# Mutating a Minibinder Against the Arginine-Rich Face of a RES Domain Protein

The surface covered here is strongly basic: arginines and a lysine crowd a run of loops and an exposed strand, with a few aromatic, nonpolar and acidic residues between them. It belongs to a RES domain-containing protein from Streptosporangiaceae. The binder is a 90-residue minibinder built from three helices. Structures and binding outcomes alike are computed here, not measured.

Target sequence: MGRHDPPVDYDGHPHALLLPAGSVLWRVHSRHRPAEAFKPYRREYALGRFDGGDDDPYGTLYLASDEVTAVAEVLMRGLPYGRTGHRFVPYDAVRGRRLSAVRVTAELRLIDLVRGAALGAVCQDDWLIYCAESEFDKTRRWASWLRAQDGLAAGMMWTTRRNLVNRSVVLFADRGAALEPASLPAVDLDSGPGLDWLNEHLRQFRTSVNRPGPAW

Starting binder: MSEKEEKEKLEKRAKNQIASILELIEEALEIIKKNKDDDSKYMLKEIVEMLPILKKYEKELEAGKLSIKELKAMIKILREFIKKRMNFLY

Modelled complex:
Amino acid sequence: MGRHDPPVDYDGHPHALLLPAGSVLWRVHSRHRPAEAFKPYRREYALGRFDGGDDDPYGTLYLASDEVTAVAEVLMRGLPYGRTGHRFVPYDAVRGRRLSAVRVTAELRLIDLVRGAALGAVCQDDWLIYCAESEFDKTRRWASWLRAQDGLAAGMMWTTRRNLVNRSVVLFADRGAALEPASLPAVDLDSGPGLDWLNEHLRQFRTSVNRPGPAW
Amino acid sequence: MSEKEEKEKLEKRAKNQIASILELIEEALEIIKKNKDDDSKYMLKEIVEMLPILKKYEKELEAGKLSIKELKAMIKILREFIKKRMNFLY
């Protein structure tokens, strides 16, 4: 009996968080799609922690509570520290990418995966939100089970792995979240000013983005 | 599971990945037709370079002579091809 399988006869209820209308969330996304566009389920690219699966093929939208969290979660994944204790993001990771704000236009109900008691209420612990990508086949089974326990939930919220105390959100495409582009300025992350912004804000994580050139 | 069964599962996965990449390429090309910016030009160049690699992999899979180690290496490469198209699209 492991934490990797949802319980068969669950008799509890997930805790919920309510995200008010007017809330602003942030995303790193393709310049060629609106920030509020959901990623469809694809079997061969079901790579996210809480992506859908073949038995529950919902699309997803991952958002962050703030700009720095959005870029950290996308750009610092799997980066090891080098001998000097610094990390480098290849320029290709930011090519064609934009950091944008999305506004929530109606209250969102989210499954609470932030608090220890809320994780406990769904028979889980920090493994669910912090395990390595090698275990995401299991966390995706948990996501499918979790959303089945609360059909009114538009998604889930948890404490981000790479910028602790801040929040990550996943929204499920089939749950009707009311979203619009926010009026806040977007950042083209592959531009000169975008690279300056990234290097200013990622320095606190001993991380920088390589500029365009032959050696990346 | 037997070595033969594992090999067949890996071959099926690689074939499915190639089919997914071809679908993603069609979506990317629709964007590239509408946009002439630098990242679209770069993606077109990568697609042109990637196609002969995909054709080589299809032939190797049809021949059925790849080891499990070679299949796992191919799957890792195909996953990166998928990731790059998905980042361009979403």
């Amino acid at each position: 009996m492991g934490r990797h399988d949802p319980p068969v006869d669950y008799d509890g209820h997930p805790h919920a968080l309510l995200l008010p209308a007017g809330s602003v969330l942030w995303r790193v996304h393709s310049r060629h799609r609106p920030a509020e566009a959901f990623k469809p389920y694809r079997r061969e690219y079901a790579l996210g922690r809480f992506d859908g699966g073949d038995d529950d093929p919902y699309g997803t939208l991952y958002l962050a509570s703030d700009e720095v969290t959005a870029v950290a979660e996308v750009l610092m994944r799997g980066l090891p520290y080098g001998r000097t204790g610094h990390r480098f993001v290849p320029y290709d990771a930011v090519r064609g990418r934009r950091l944008s704000a999305v506004r929530v236009t109606a209250e969102l109900r989210l499954i609470d995966l932030v608090r220890g008691a809320a994780l406990g209420a769904v028979c889980q612990d920090d493994w669910l939100i912090y395990c390595a990508e090698s275990e995401f086949d299991k966390t995706r089974r948990w996501a499918s089970w979790l959303r089945a326990q609360d059909g009114l939930a538009a998604g889930m919220m948890w404490t981000t792995r790479r910028n602790l105390v801040n929040r990550s959100v996943v929204l499920f495409a089939d749950r009707g979240a009311a979203l619009e582009p926010a009026s806040l300025p977007a950042v083209d992350l592959d531009s000169g000013p975008g690279l300056d912004w990234l290097n200013e804000h990622l320095r606190q994580f001993r991380t920088s983005v390589n500029r365009p050139g032959p050696a990346w | 599971m037997s070595e033969k069964e594992e090999k067949e599962k890996l071959e099926k996965r690689a074939k499915n990945q190639i089919a997914s990449i071809l679908e993603l390429i069609e979506e990317a090309l629709e964007i590239i037709k509408k946009n002439k910016d630098d990242d679209s030009k770069y993606m077109l160049k990568e697609i042109v370079e990637m196609l002969p690699i995909l054709k080589k992999y299809e032939k190797e899979l049809e021949a059925g002579k790849l080891s499990i180690k070679e299949l796992k290496a191919m799957i890792k490469i195909l996953r990166e091809f998928i990731k790059k198209r998905m980042n361009f699209l979403y």

On the target, the strand residues Arg27 to Ser30 lead into a loop holding Arg31, His32 and Arg33. Lys39, Pro40, Arg42, Glu44 and Tyr45 follow, and Asp92, Ala93, Arg95 and Arg97 line another edge. In the starting model, binder helix 1 faces Arg42 and Glu44, the start of helix 2 faces Arg31 and Arg95, and the end of helix 3 runs along the strand.

Each step below mutates the baseline, meaning the best-ranked design so far.

## Step 1: Ser20, Asp39 and Asn87

What happens when Ser20 to Val (helix 1), Asp39 to Ala (start of helix 2) and Asn87 to Phe (end of helix 3) are made together?

Result: The design ranks better, and all three mutations enter the baseline. Ser20 sat against target Glu44; Val20 rests on Arg43. Asp39 gives up a salt bridge with Arg31 and a hydrogen bond to His32, but binder Asp37 takes over both, and Asp38 pairs with Arg95. Phe87 reaches Ala93 as well as Arg97. The likely benefit is more nonpolar contact with the acidic pairing preserved, though the trio can't be split here.

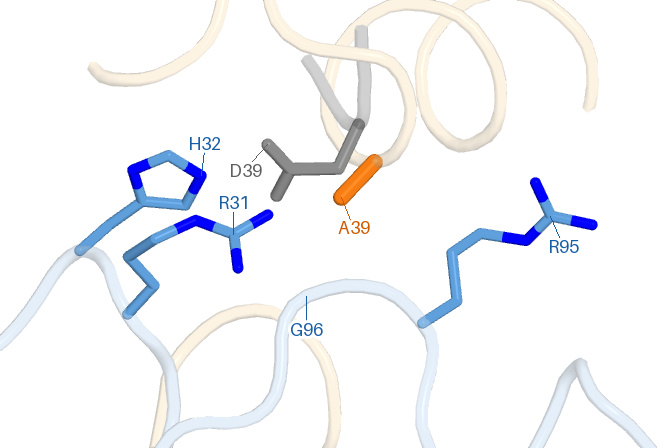
Asp39 to Ala beside target Arg31, His32, Arg95 and Gly96, with the old side chain gray, the new one orange and the target blue. The close-ups each come from a single predicted structure, whose polar contacts are dashed; the text goes by what most predictions agree on, which may be fewer bonds.

## Step 2: Phe87

Does the end of helix 3 need a large ring, or will Phe87 to Val do?

Result: It ranks about the same, so the baseline keeps Phe87. The ring touched target Ala93 and Arg97, while Val87 touches only Arg97 and its backbone hydrogen bond to Arg97 is no longer seen. Trimming this side chain seems to matter little to the prediction.

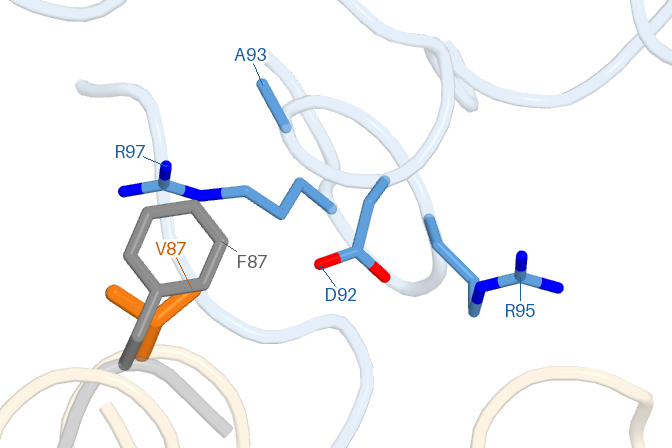
Phe87 to Val near target Asp92, Ala93, Arg95 and Arg97.

## Step 3: Lys41

What does Lys41 to Leu do on helix 2?

Result: Nothing much changes in the ranking, and Lys41 stays. The lysine only grazed target Trp216, and the leucine has no lasting contact at all. With so little interface to lose, a neutral result is unsurprising.

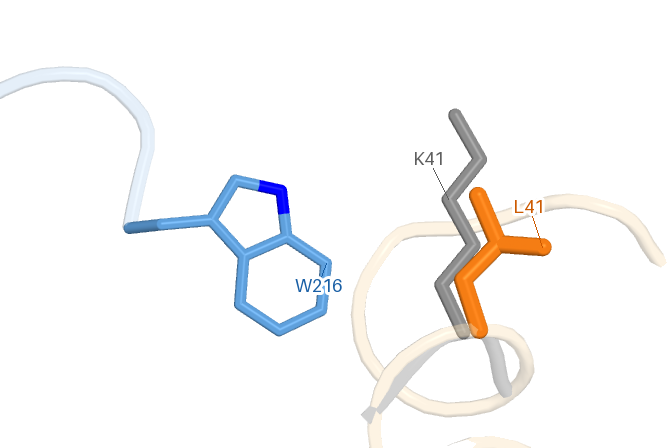
Lys41 to Leu near target Trp216.

## Step 4: Asp37, Ala39 and Arg79

How does the design take Asp37 to Met (the loop before helix 2), Ala39 to Lys (helix 2) and Arg79 to Lys (helix 3)?

Result: It ranks far worse, and the baseline is unchanged. Asp37 had a salt bridge with target Arg31 and a hydrogen bond to His32; Met37 has neither. Lys39 now sits close to Arg31, positive facing positive. Arg79 also loses its hydrogen bond to the backbone of Ala46. Losing a negative charge and adding a positive one beside an arginine probably hurts, but the three mutations are not separated.

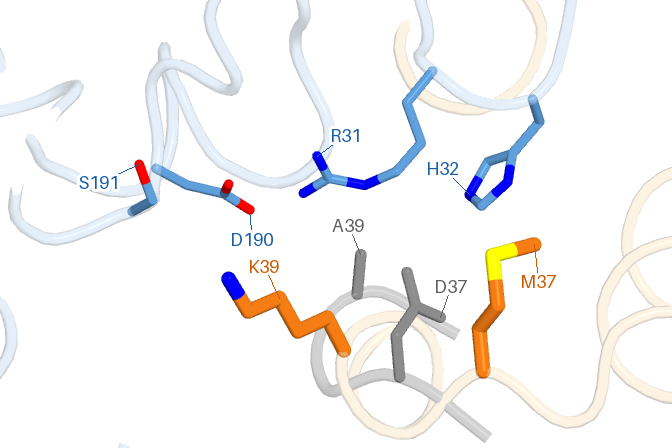
Asp37 to Met and Ala39 to Lys near target Arg31, His32, Asp190 and Ser191, with the old binder laid onto the new pose.

## Step 5: Lys45, Phe87 and Phe88

What follows from Lys45 to Gly (helix 2) together with Phe87 to Trp and Phe88 to Leu (both helix 3)?

Result: The ranking falls far below the baseline, which stands. Yet Trp87 gains contact with target Val74 and a hydrogen bond to the backbone of Ala93. Leu88 keeps its backbone hydrogen bond to Ser30 but no longer touches His32, and position 45 had only a glancing contact to lose. The contacts do not explain so large a drop.

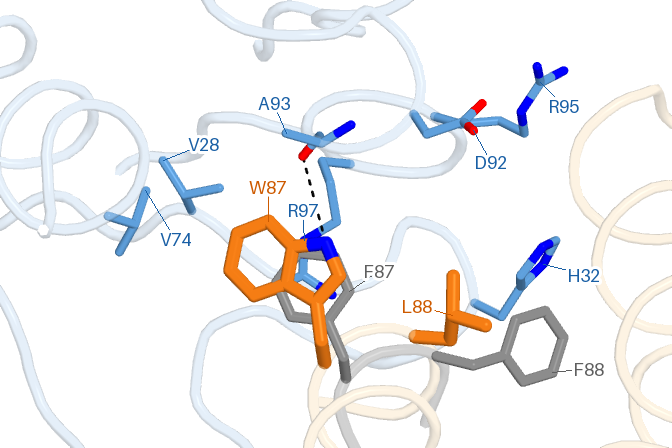
Phe87 to Trp and Phe88 to Leu near target Val28, His32, Val74, Asp92, Ala93, Arg95 and Arg97.

## Step 6: Phe88

Can a flexible chain replace the ring, as Phe88 to Met on helix 3?

Result: The design holds level with the baseline, which keeps Phe88. Phe88 lay against target His32 and made a backbone hydrogen bond to Ser30. Met88 loses both, with only slight contact near Ser30, Arg95 and Arg97. Why this costs so little isn't clear from the contacts, but an aromatic ring does not look essential here.

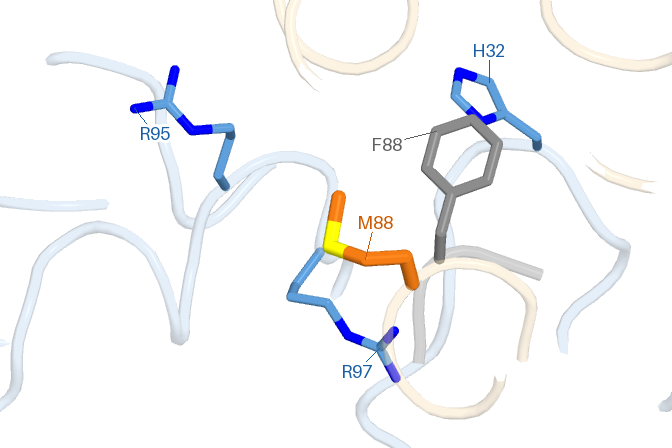
Phe88 to Met near target His32, Arg95 and Arg97.

## Step 7: Phe87 again

What if position 87 returns to its starting residue, Phe87 to Asn?

Result: It ranks about the same, and Phe87 remains in the baseline. Asn87 still touches target Arg97 but loses Ala93 and the backbone hydrogen bond. Nearby, binder Lys84 forms a salt bridge with Asp92, while Tyr42 loses its hydrogen bond to that residue. The position appears to tolerate polar and nonpolar side chains alike, which suggests Phe87 alone explains little of the gain in step 1.

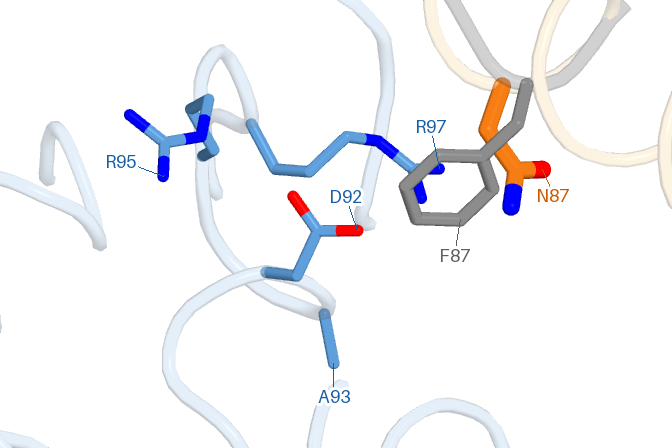
Phe87 to Asn near target Asp92, Ala93, Arg95 and Arg97.

## Step 8: Tyr90

What does one hydroxyl group do in the loop at the binder's end, where Tyr90 becomes Phe?

Result: The design ranks better without it, and Phe90 joins the baseline. The backbone hydrogen bonds to target Arg27 and Ser30 survive, as does contact with Lys39 and Pro40, though Arg33 and Phe38 are no longer touched. The tyrosine's hydroxyl had no hydrogen bond in the model, so removing an unpaired polar group is a plausible reason. Val20 also shifts from Arg43 to Arg42 and Tyr45.

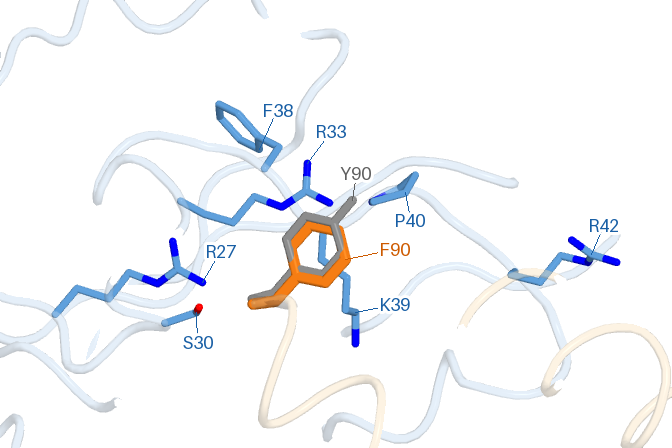
Tyr90 to Phe near target Arg27, Ser30, Arg33, Phe38, Lys39, Pro40 and Arg42.

## Step 9: Lys76

Does reversing a charge matter at Lys76 to Glu, on helix 3?

Result: The ranking hardly moves, and Lys76 stays. Neither side chain has a lasting contact with the target, so this charge probably sits too far away to count.

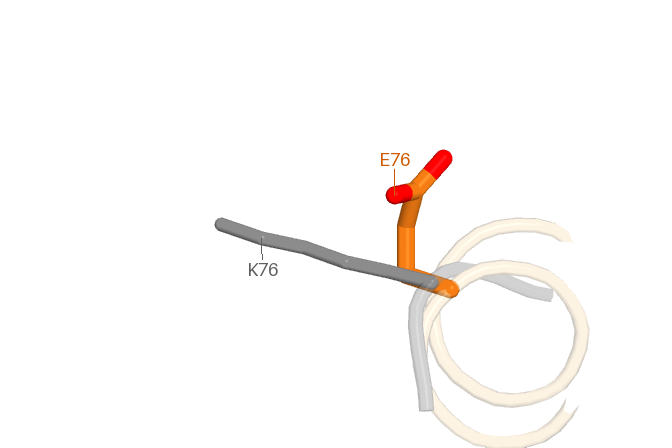
Lys76 to Glu, with no target residue close enough to be drawn.

## Step 10: Glu80

And what of losing a charge one turn further along helix 3, with Glu80 to Ser?

Result: Again it ranks about the same, leaving the baseline as it was. Neither residue touches the target. Binder Lys83 picks up a salt bridge with target Glu133, without a visible benefit in the ranking.

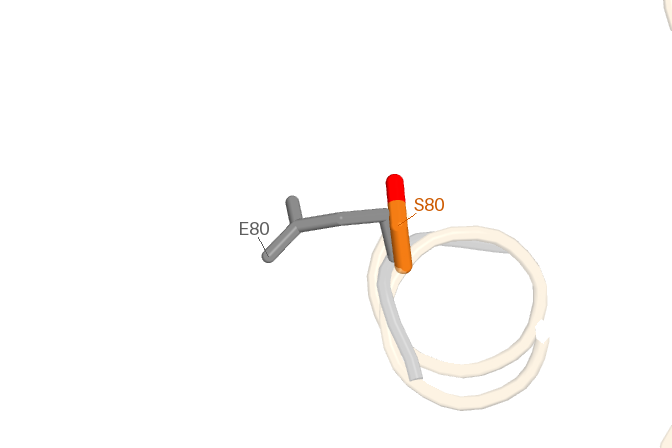
Glu80 to Ser, with no target residue close enough to be drawn.

## Step 11: Ala14, Ile75 and Met86

How do Ala14 to Gly (helix 1), Ile75 to Val and Met86 to Glu (both helix 3) fare together?

Result: Far worse, so none is carried forward. Met86 had rested on target Lys39 and Tyr45, while Ala14 and Ile75 touched nothing on the target. The model no longer places the binder reliably, so there are no new contacts to read. Putting a charge where a nonpolar chain met Tyr45 is one possible cause, but the set leaves it unproven.

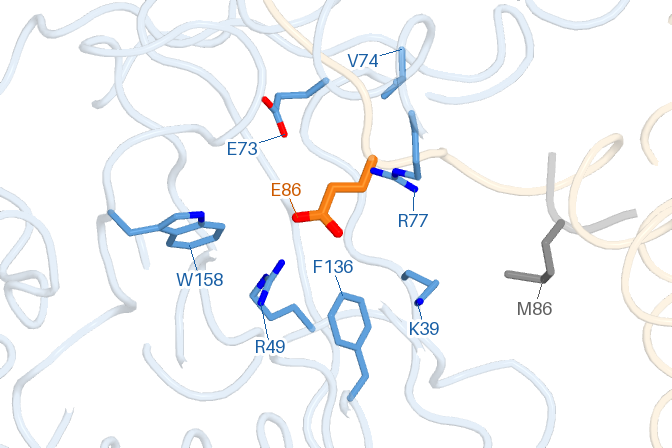
Met86 to Glu near target Lys39, Arg49, Glu73, Val74, Arg77, Phe136 and Trp158, with the variant laid onto the earlier design's pose.

## Step 12: Glu46

Is the charge needed at Glu46 to Gln, on helix 2?

Result: Apparently not: the design ranks about the same, and Glu46 is kept. Neither the acid nor its neutral counterpart makes a steady contact with the target, which fits the flat outcome.

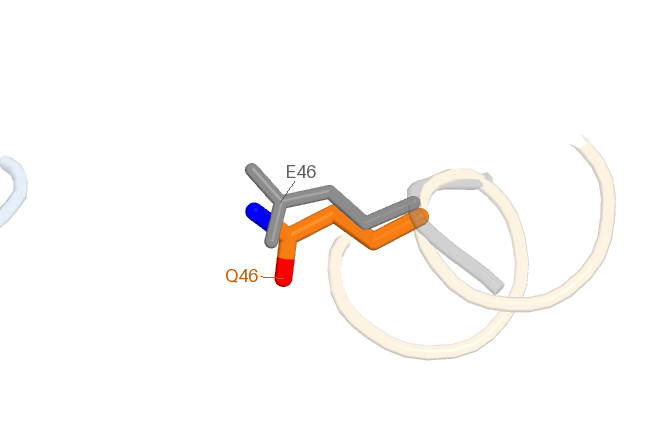
Glu46 to Gln, with no target residue close enough to be drawn.

## Step 13: Val20

What does a long, charged side chain do on helix 1, as Val20 to Arg?

Result: This single mutation ranks far worse, and Val20 stays. The valine nestled against target Arg42, Glu44 and Tyr45; Arg20 makes only slight contact with Arg43 and Glu44. Bringing positive charge to a stretch that already holds two arginines is the likely problem. Binder Glu27 replaces Glu23 as the partner of Arg42, so that pairing is not what is lost.

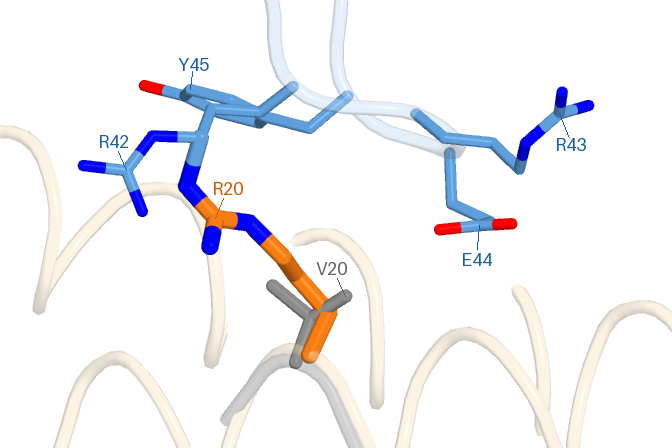
Val20 to Arg near target Arg42, Arg43, Glu44 and Tyr45.

## Step 14: Tyr42, Met86 and Phe90

What if Tyr42 to Met (helix 2), Met86 to Gly (helix 3) and Phe90 to Met (end loop) come together?

Result: The design ranks far worse, and the baseline holds. Met42 still touches target Arg95 but lacks tyrosine's hydrogen bond to Asp92. Gly86 has no side chain to cover Lys39 and Tyr45, leaving a backbone hydrogen bond to Tyr45. Met90 keeps its backbone bonds and Lys39 but leaves Pro40. Lost side-chain bulk is a reasonable suspect, with the blame unassigned among the three.

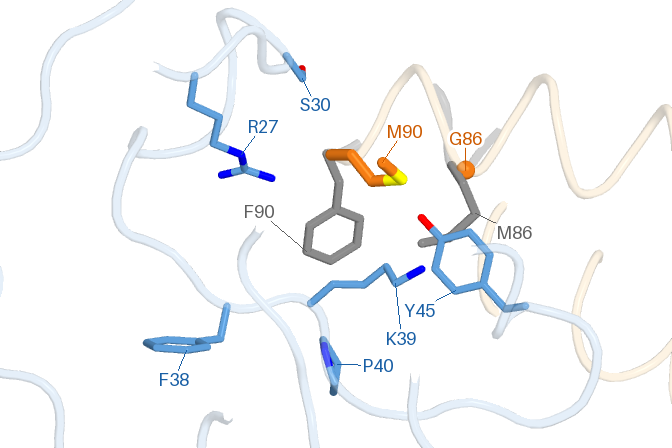
Met86 to Gly and Phe90 to Met near target Arg27, Ser30, Phe38, Lys39, Pro40 and Tyr45.

## Step 15: Met86, Phe87 and Phe88

Can the end of helix 3 take three smaller or branched side chains: Met86 to Ile, Phe87 to Val and Phe88 to Leu?

Result: The prediction is far worse, and all three are dropped. Ile86 touches target Tyr45 but not Lys39. Val87 keeps Arg97 and loses Ala93; Leu88 keeps its backbone hydrogen bond to Ser30 and loses His32. Since Val87 alone was neutral in step 2, suspicion leans toward the other two or the combined loss of contact.

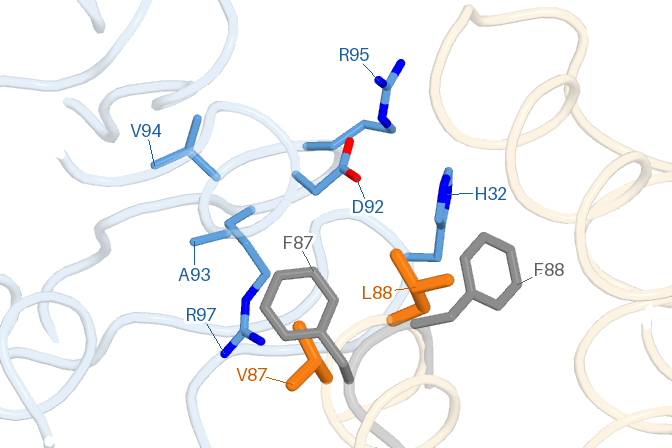
Phe87 to Val and Phe88 to Leu near target His32, Asp92, Ala93, Val94, Arg95 and Arg97.

## Step 16: Val48

Does helix 2 accept a charge at Val48 to Lys?

Result: It does, with a ranking about the same as the baseline, which keeps Val48. Neither side chain makes steady contact with the target, so the added charge has little there to help or disturb.

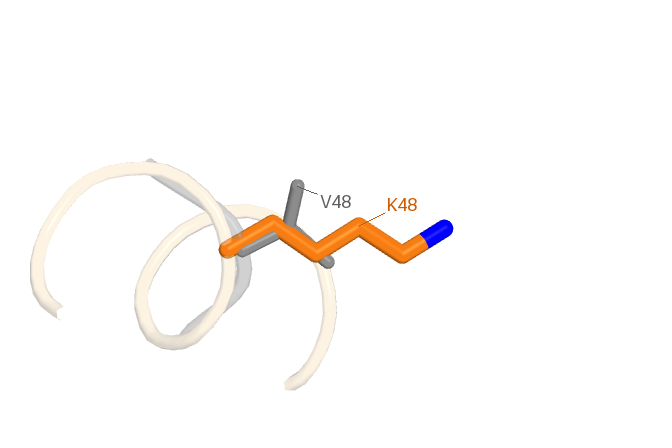
Val48 to Lys, with no target residue close enough to be drawn.

## Step 17: Asp38, Phe88 and Phe90

What do Asp38 to Tyr (helix 2), Phe88 to Leu (helix 3) and Phe90 to Ile (end loop) do as a set?

Result: They rank far worse, and the baseline stays put. Tyr38 touches target Tyr91, Arg95 and Trp216 and hydrogen-bonds to Arg95, but the salt bridge there is gone. Leu88 loses His32 and the backbone hydrogen bond to Ser30. Ile90 keeps Arg27 and Lys39 but loses Ser30 and Pro40. The new contacts evidently don't make up for the losses, whichever mutation matters most.

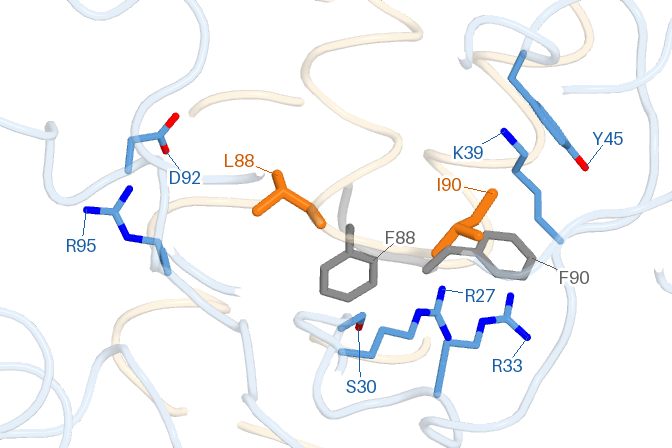
Phe88 to Leu and Phe90 to Ile near target Arg27, Ser30, Arg33, Lys39, Tyr45, Asp92 and Arg95.

## Step 18: Phe87 with Phe90 in place

Does Phe87 to Asn behave differently now that the baseline carries Phe90?

Result: No, it ranks about the same, and Phe87 stays. Asn87 keeps target Arg97 but loses Ala93 and the backbone hydrogen bond. Binder Lys84 again pairs with Asp92, while Tyr42 gives up its hydrogen bond there. As in step 7, the position seems indifferent to this change in polarity.

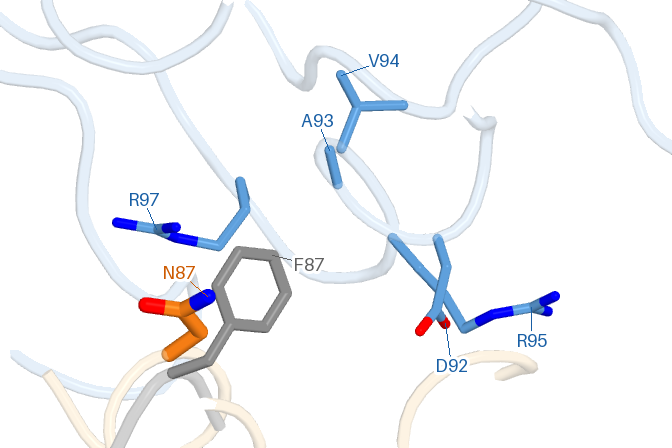
Phe87 to Asn near target Asp92, Ala93, Val94, Arg95 and Arg97.

## The best design

The best design is the baseline from step 8, carrying Ser20 to Val, Asp39 to Ala, Asn87 to Phe and Tyr90 to Phe. It is predicted to rank far better than the starting binder.

Final binder: MSEKEEKEKLEKRAKNQIAVILELIEEALEIIKKNKDDASKYMLKEIVEMLPILKKYEKELEAGKLSIKELKAMIKILREFIKKRMFFLF

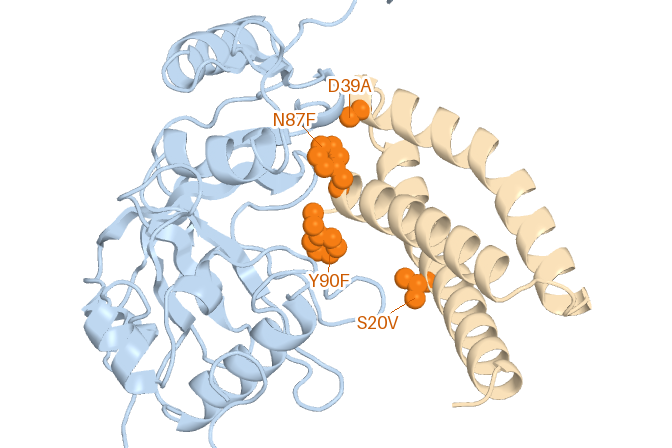
The whole final complex, with the target pale blue, the binder pale orange and the side chains that differ from the start shown as orange spheres.

## What this target wants from a binder

The predictions favor acids facing the arginines. Binder Glu23 and Glu27 meet target Arg42 and Arg33, while Asp37 and Asp38 meet Arg31 and Arg95. Replacing either aspartate went with a far worse ranking, though always alongside other mutations. Ala39 fits between these pairings, and lysine there came with a steep drop, again in a set.

Position 20 favors a compact nonpolar side chain beside Arg42, Glu44 and Tyr45. Arginine there is the clearest thing to avoid, because it was tested alone.

At the end of helix 3, Met86 covers Lys39 and Tyr45, and every set that replaced it ranked far worse. Position 88 accepts methionine, whereas leucine appeared only in sets that fell sharply. Position 90 favors phenylalanine over tyrosine, a comparison made alone; methionine and isoleucine there were seen only in losing sets. Position 87 is forgiving: phenylalanine, valine and asparagine rank alike, and tryptophan was tried only in a set that fell.

Positions 41, 46, 48, 76 and 80 have little or no contact with the target, and the single mutations tried there changed little. The predictions favor spending design effort on the acids and the nonpolar contacts instead.